# A minibinder for an IS110-like transposase domain

The target is the Transposase IS110-like N-terminal domain-containing protein from Flavobacteriaceae.

Target sequence: MKIMETIGIDVSKVTLDVCIHSNQELATFENSNKGFAQLLKWGYRSSPHPKEHIFIAFEHTGLYSERLSEYLSERDIPHAMISGLEIKRSLGIARGKDDRIDASKIALYA

Starting binder sequence: SHFRIFLDFLNEMLRPFNESEGDEEKGEKPLEEALKRFEERLKAAGVSEEDAREGAANARDFGEELYARLQ

All structures and outcomes here are computed predictions, and no affinity has been measured.

## Helix 3 beside target Arg89

Round 1 changes binder asparagine 58 to phenylalanine, which is predicted to destabilize the complex. In the starting design, Asn58 lies against target Arg89 and hydrogen-bonds to its backbone. A phenyl ring cannot make that bond, but the variant's placement is too uncertain to show what it does instead. The starting design remains the reference, the best design so far.

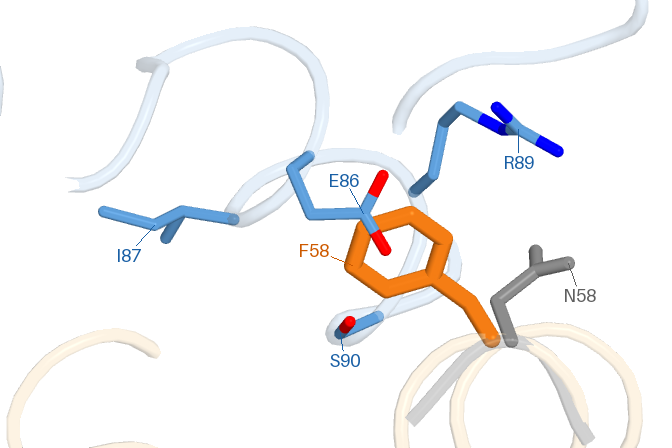
Asparagine 58 to phenylalanine, overlaid on the earlier pose near target Glu86, Arg89 and Ser90, with the old side chain gray, the new one orange and target residues blue. Throughout, dashed lines are the polar contacts of just the one model drawn; the text counts only contacts that most of the models share.

## Helix 1 and the contacts around target Leu91

Round 2 combines asparagine 11 to alanine, methionine 13 to phenylalanine and aspartate 51 to asparagine. Predicted affinity increases greatly, and all three enter the reference. On helix 1, Ala11 gives up hydrogen bonds to target Thr6 and His21 but still rests against both, while position 13 has no consistent target contact before or after. On helix 3, the uncharged Asn51 settles against target Gly92, which the aspartate only grazed. No one substitution can be given the credit.

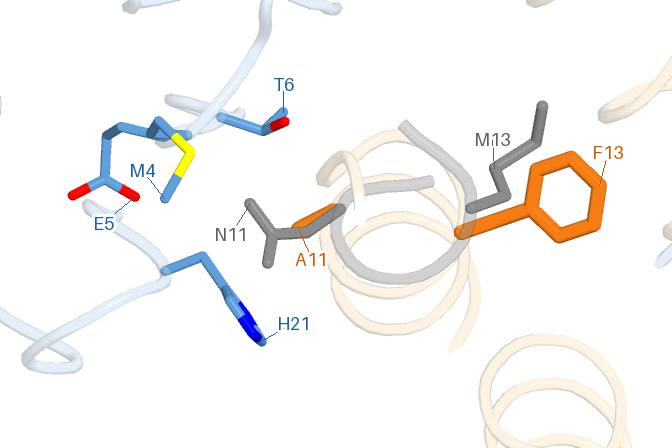
Asparagine 11 to alanine and methionine 13 to phenylalanine, with target Met4, Glu5, Thr6 and His21.

In round 3, valine 47 to isoleucine is predicted to be advantageous and is carried forward. Valine at this loop position just brushes target Leu91, whereas isoleucine also reaches target Gly92 and Ile93. The extra carbon may cover a little more nonpolar surface, although the contacts remain light.

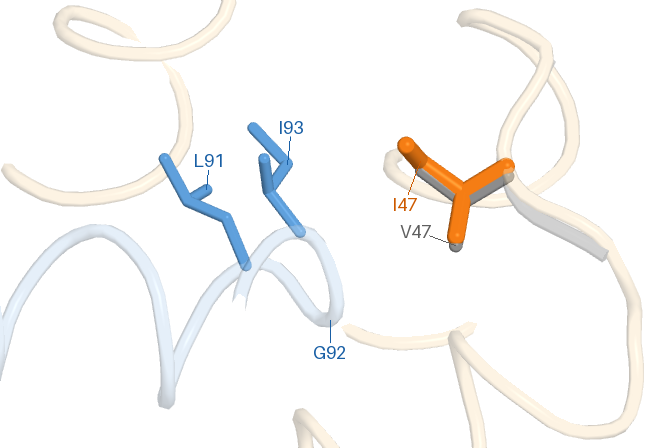
Valine 47 to isoleucine, beside target Leu91, Gly92 and Ile93.

Round 4 brings together aspartate 8 to threonine, lysine 26 to isoleucine and asparagine 58 to tyrosine. The set is predicted to be severely damaging and is dropped. In the reference, Asp8 hydrogen-bonds to target His21 and Asn58 to the backbone of target Arg89, while loop residue Lys26 has no lasting target contact. Disturbing those polar anchors could explain the result, but the variant cannot be positioned reliably.

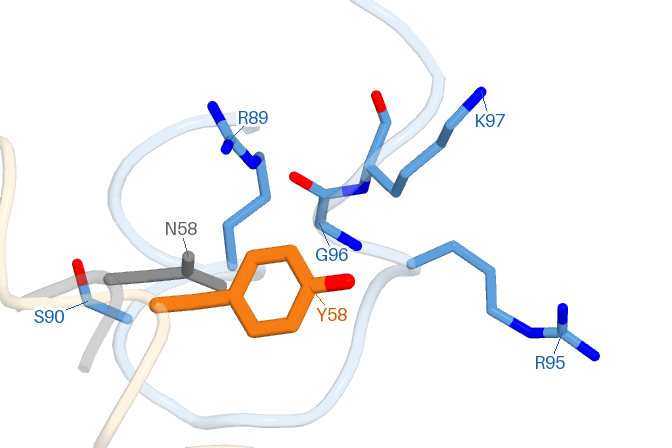
Asparagine 58 to tyrosine, overlaid on the earlier pose near target Arg89, Ser90 and Arg95.

With histidine 2 to phenylalanine and leucine 7 to valine in round 5, predicted affinity increases, and both join the reference. Phe2 keeps the histidine's contact with target Leu91 and adds target Ile93, a nonpolar pairing that suits a phenyl ring. Val7 stays against target Gly8 and picks up target Cys19. Nearby, binder Asp8 gains a hydrogen bond to target Gln24. Either substitution, or both, could be responsible.

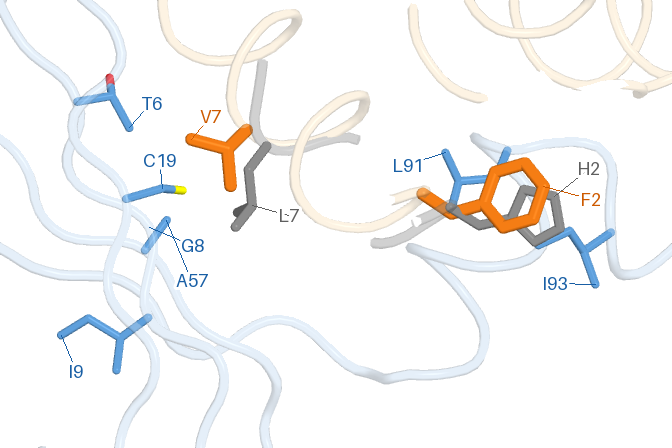
Leucine 7 to valine and histidine 2 to phenylalanine, with target Gly8, Cys19, Leu91 and Ile93.

Round 6 pairs phenylalanine 6 to leucine with alanine 11 to phenylalanine, and is predicted to destabilize the complex strongly. Neither is kept. Phe6 spans target Ile82, Ile87 and Ser90, of which leucine retains only Ile87. Phe11 extends beyond target His21 to target Glu5 and Thr6, while binder Val7 and Glu12 lose contacts. Lost coverage at one position and excess bulk at the other are both plausible causes.

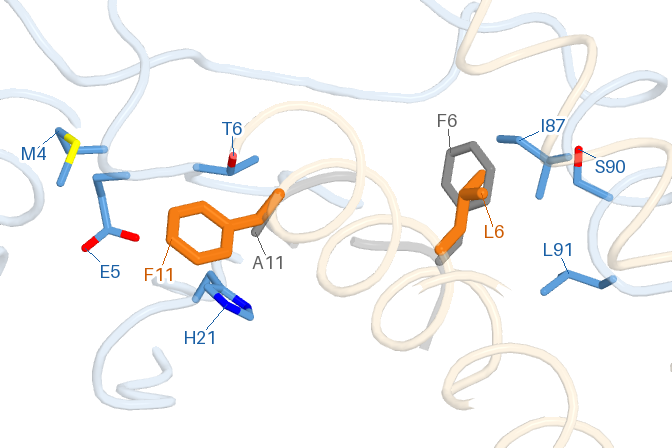
Phenylalanine 6 to leucine and alanine 11 to phenylalanine, with target Thr6, His21, Ile87 and Ser90.

In round 7, valine 7 to histidine and leucine 42 to tryptophan bring a steep decrease in predicted affinity, leaving the reference unchanged. His7 touches more of the target than valine does and hydrogen-bonds to the backbone of target Thr6 and Gly8. On helix 2, Trp42 keeps target Leu91 and bonds to the backbone of target Ser90. However, binder Phe3 loses target Asp10, Asp8 its bond to target Gln24, and Leu14 its contact with target Ile3. The larger side chains may gain contacts at their neighbours' expense.

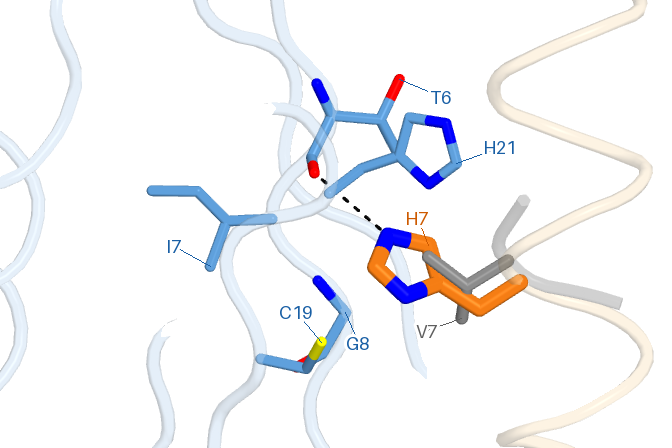
Valine 7 to histidine, among target Thr6, Ile7, Gly8, Cys19 and His21.

## Helix 3, from target Arg89 to Leu108

Round 8 tests asparagine 58 to phenylalanine, leucine 66 to isoleucine and arginine 69 to glutamine. Together they are predicted to be damaging, and they are set aside. Phe58 lies against target Glu86, Arg89, Ser90 and Ile101, without the asparagine's backbone bond. Ile66 holds target Ile106 but loses target Leu108, and Gln69 keeps Leu108 but loses the arginine's bond to the Ile106 backbone. Round 1 makes Phe58 a likely contributor.

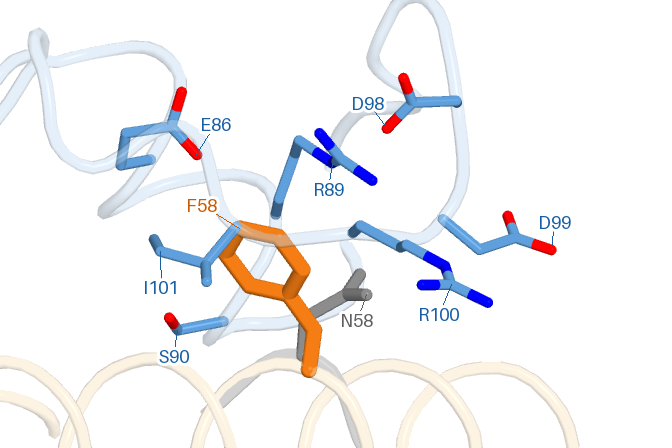
Asparagine 58 to phenylalanine, beside target Glu86, Arg89, Ser90 and Ile101.

Leucine 70 to phenylalanine, alone in round 9, is predicted to destabilize the complex greatly and is not adopted. Both side chains meet target Ile3, Phe55 and Leu108. The ring also touches target Met1, but the main-chain hydrogen bond to that residue disappears, as does the distant bond from binder Glu54 to the backbone of target Gly96. This nonpolar site may fit leucine too closely to accept a ring without moving the helix.

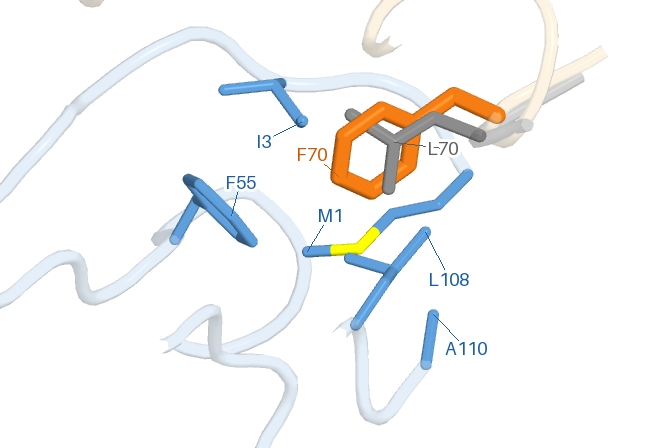
Leucine 70 to phenylalanine, among target Met1, Ile3, Phe55 and Leu108.

Round 10 isolates arginine 69 to glutamine, which is predicted to be tolerated, with essentially no change; the reference keeps arginine. Glutamine loses the bond to the backbone of target Ile106 and only skims target Ala103, Ile106 and Leu108, while binder Glu65 gains contact with Ile106. The arginine's bond therefore seems dispensable, which points to the other substitutions as the cause in round 8.

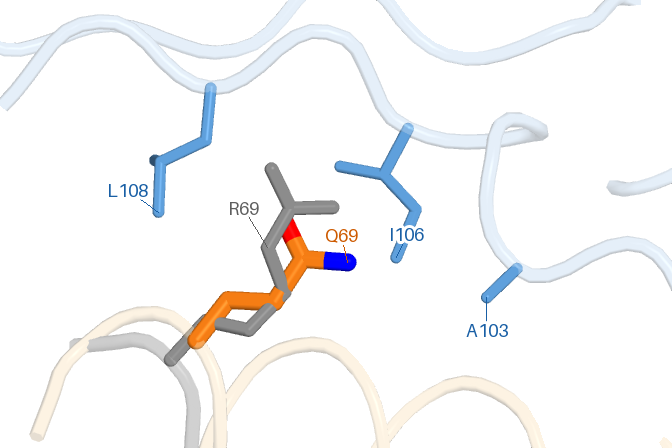
Arginine 69 to glutamine, near target Ala103, Ile106 and Leu108.

Round 11 makes the substitutions valine 7 to leucine, glutamate 54 to aspartate and asparagine 58 to tyrosine. Predicted affinity decreases sharply, and none is retained. Leu7 trades target Cys19 for target Ala57. The shorter Asp54 loses both the salt bridge to target Arg95 and the bond to the target Gly96 backbone, probably for lack of reach. Tyr58 leaves target Arg89 for target Glu86, Ser90 and Ile101. With binder Phe3 also changing partners, the cost cannot be assigned to one site.

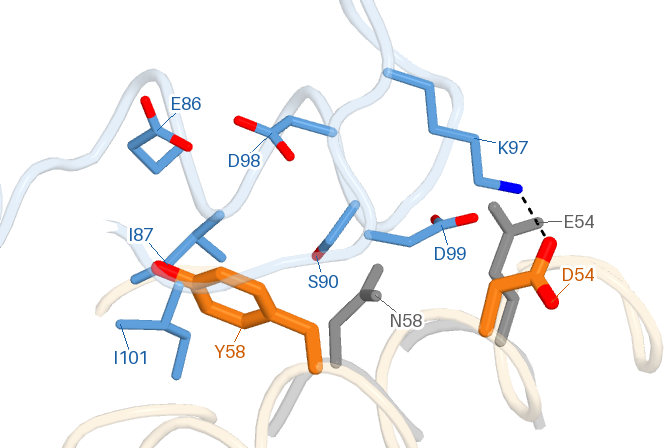
Asparagine 58 to tyrosine and glutamate 54 to aspartate, with target Glu86, Ser90 and Ile101.

## Helix 1, the following loop and the flanking contacts

In round 12, arginine 4 to leucine, phenylalanine 38 to methionine and glutamate 65 to aspartate are predicted to be highly damaging, so the reference stands. Arg4 stretches across target Cys19, Gln24 and Leu26 and hydrogen-bonds to Gln24, whereas leucine reaches only Cys19. Met38 keeps target Ser90 but loses target Leu91, as does binder Phe2. Asp65 preserves the contact with target Ile101, making the first two substitutions the likelier causes.

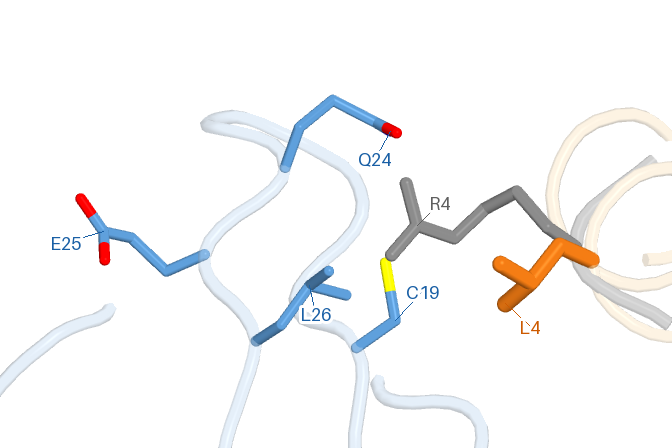
Arginine 4 to leucine, beside target Cys19, Gln24 and Leu26.

Predicted affinity decreases in round 13 with proline 16 to aspartate, which is discarded. The proline sits in the loop after helix 1, against target Lys2 and Met4, while aspartate finds no stable partner. Binder Asn18 gains contacts with target Lys2 and Ile3, apparently too little to replace the ring's packing or its restraint on the loop.

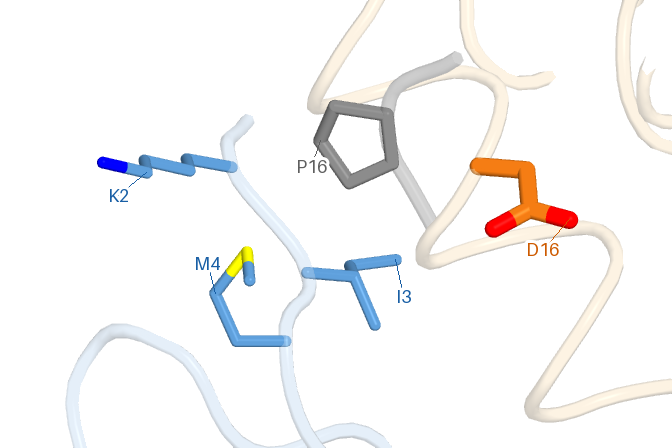
Proline 16 to aspartate, near target Lys2, Ile3 and Met4.

Round 14 introduces glutamate 19 to lysine, glutamate 50 to lysine and alanine 59 to isoleucine. The combination is predicted to destabilize the complex substantially and goes no further. Position 19 has no regular target contact in either form. Lys50 puts a positive charge near target Arg95, and Ile59 adds bulk where alanine already meets target Ser90. Repulsion or crowding could explain why binder Asn51 loses target Gly92 and Glu54 its bond to target Gly96.

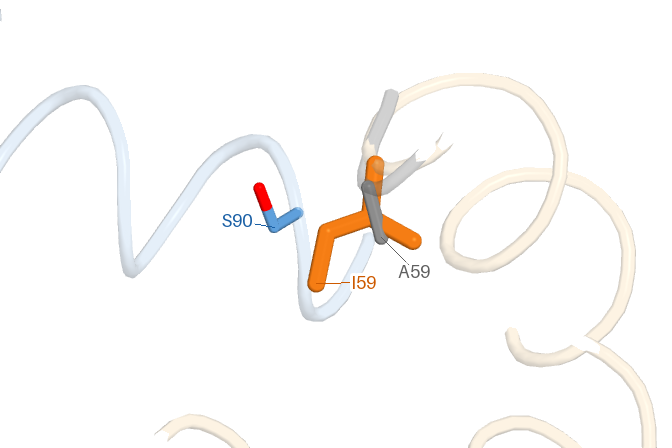
Alanine 59 to isoleucine, against target Ser90.

Glutamate 12 to glycine, in round 15, causes a large decrease in predicted affinity and is not kept. Glu12 rests on target His21, which glycine hardly reaches. The binder shifts, with its Phe2 leaving target Leu91 and its Arg4 losing the bond to target Gln24. Glycine favors helices poorly, so it may loosen helix 1 as well as remove a contact.

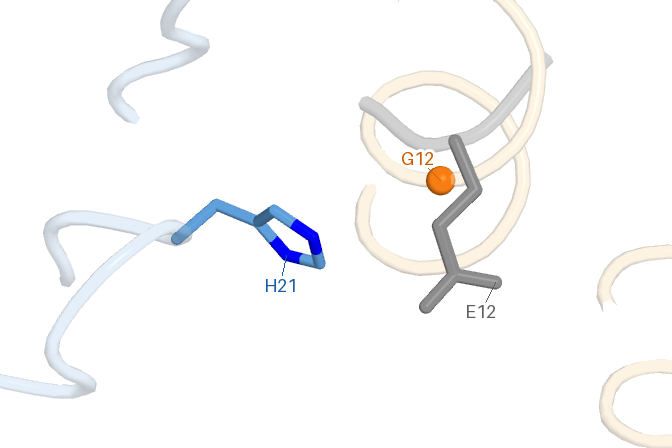
Glutamate 12 to glycine, beside target His21.

Round 16 changes only arginine 4 to glutamate and is predicted to be severely damaging; arginine stays. Glutamate holds none of the arginine's contacts with target Cys19, Gln24 and Leu26. Since leucine also loses most of them in round 12, the site seems to need a long side chain with a hydrogen-bond donor at its tip.

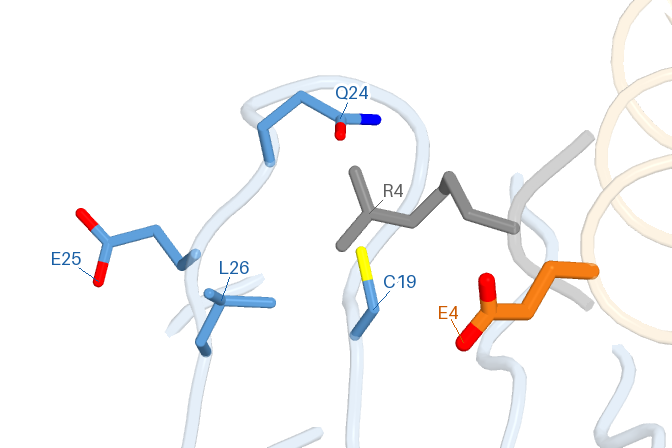
Arginine 4 to glutamate, with target Cys19, Gln24, Glu25 and Leu26.

## Helix 3 near target Ile106

Round 17 combines glutamate 19 to aspartate, aspartate 61 to glutamate and arginine 69 to valine. These are predicted to destabilize the complex greatly and are left out. Asp19 newly grazes target Met4, and Glu61 gives up target Ile101 for a faint contact with target Lys105. Val69 keeps target Leu108 without bonding to target Ile106. Given round 10, that missing bond is an unlikely explanation by itself. Binder Pro16, Glu54 and Leu70 also lose contacts, suggesting a wider disturbance.

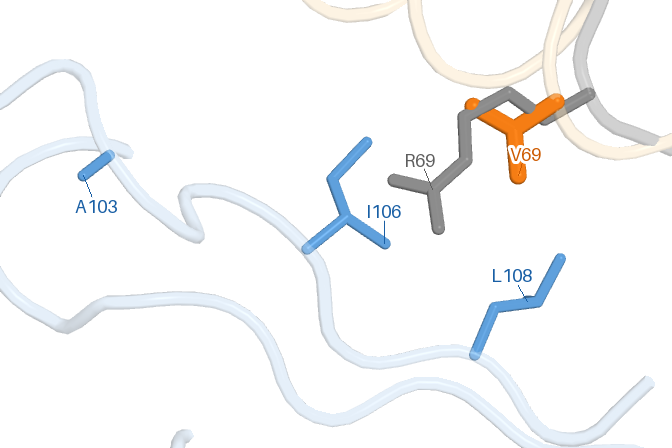
Arginine 69 to valine, near target Ala103, Ile106 and Leu108.

In round 18, glutamate 50 to histidine and arginine 69 to lysine decrease predicted affinity, and the reference is unchanged. His50 loses the glutamate's slight contact with target Arg95, and Lys69 only brushes target Ile106 and Leu108. Binder Glu54 again loses its bond to target Gly96. Because glutamine is tolerated at 69, removing the acid near Arg95 may matter more, though neither substitution is isolated.

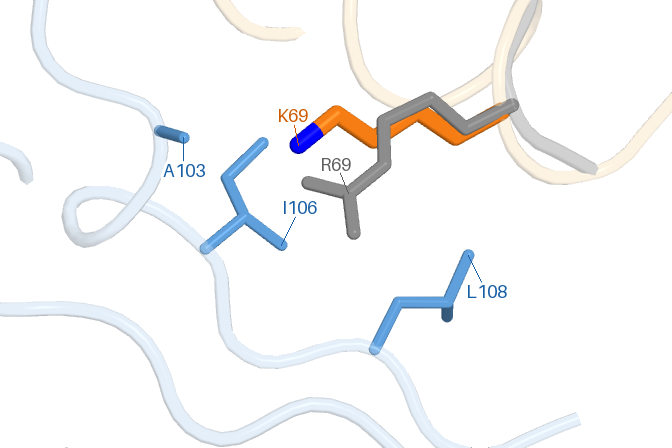
Arginine 69 to lysine, near target Ala103, Ile106 and Leu108.

## The interface as a whole

The best design is the reference from round 5, carrying Phe2, Val7, Ala11, Phe13, Ile47 and Asn51. Its interface is modelled with confidence, and its predicted affinity is far above that of the starting design.

Final binder sequence: SFFRIFVDFLAEFLRPFNESEGDEEKGEKPLEEALKRFEERLKAAGISEENAREGAANARDFGEELYARLQ

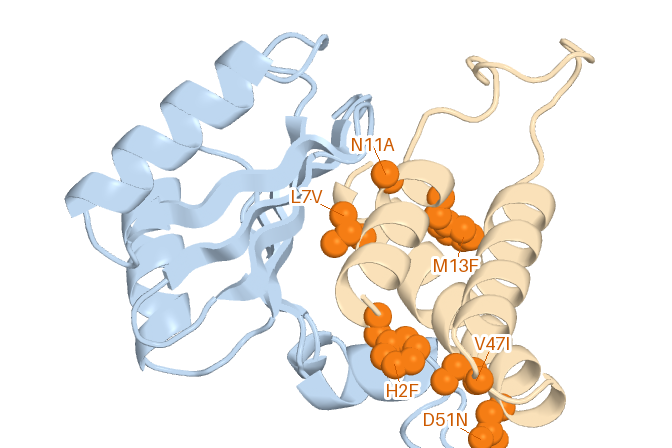
The final complex, with the target pale blue, the binder pale orange and side chains that differ from the start as orange spheres.

The predictions favor nonpolar cover for the target surface from Ile82 to Ile93, supplied by binder Phe2, Phe6, Phe38, Leu42 and Phe62, with Ile47 at the edge. Along helix 1, they favor compact side chains at 7 and 11, facing target Gly8, Cys19 and His21, although that evidence comes from combined substitutions. Single substitutions support keeping the long Arg4 by target Gln24, Glu12 against target His21, Pro16 against target Met4, and leucine at 70.

On helix 3, the predictions favor a small polar Asn58 bonding to the backbone of target Arg89 and, more tentatively, glutamates at 50 and 54 near target Arg95. Position 69 accepts arginine or glutamine. They argue against aromatic rings at 58 and 70, glycine at 12, acids at 4 and 16, and probably positive charge at 50. Added bulk is not predicted to help when it displaces contacts the binder already makes.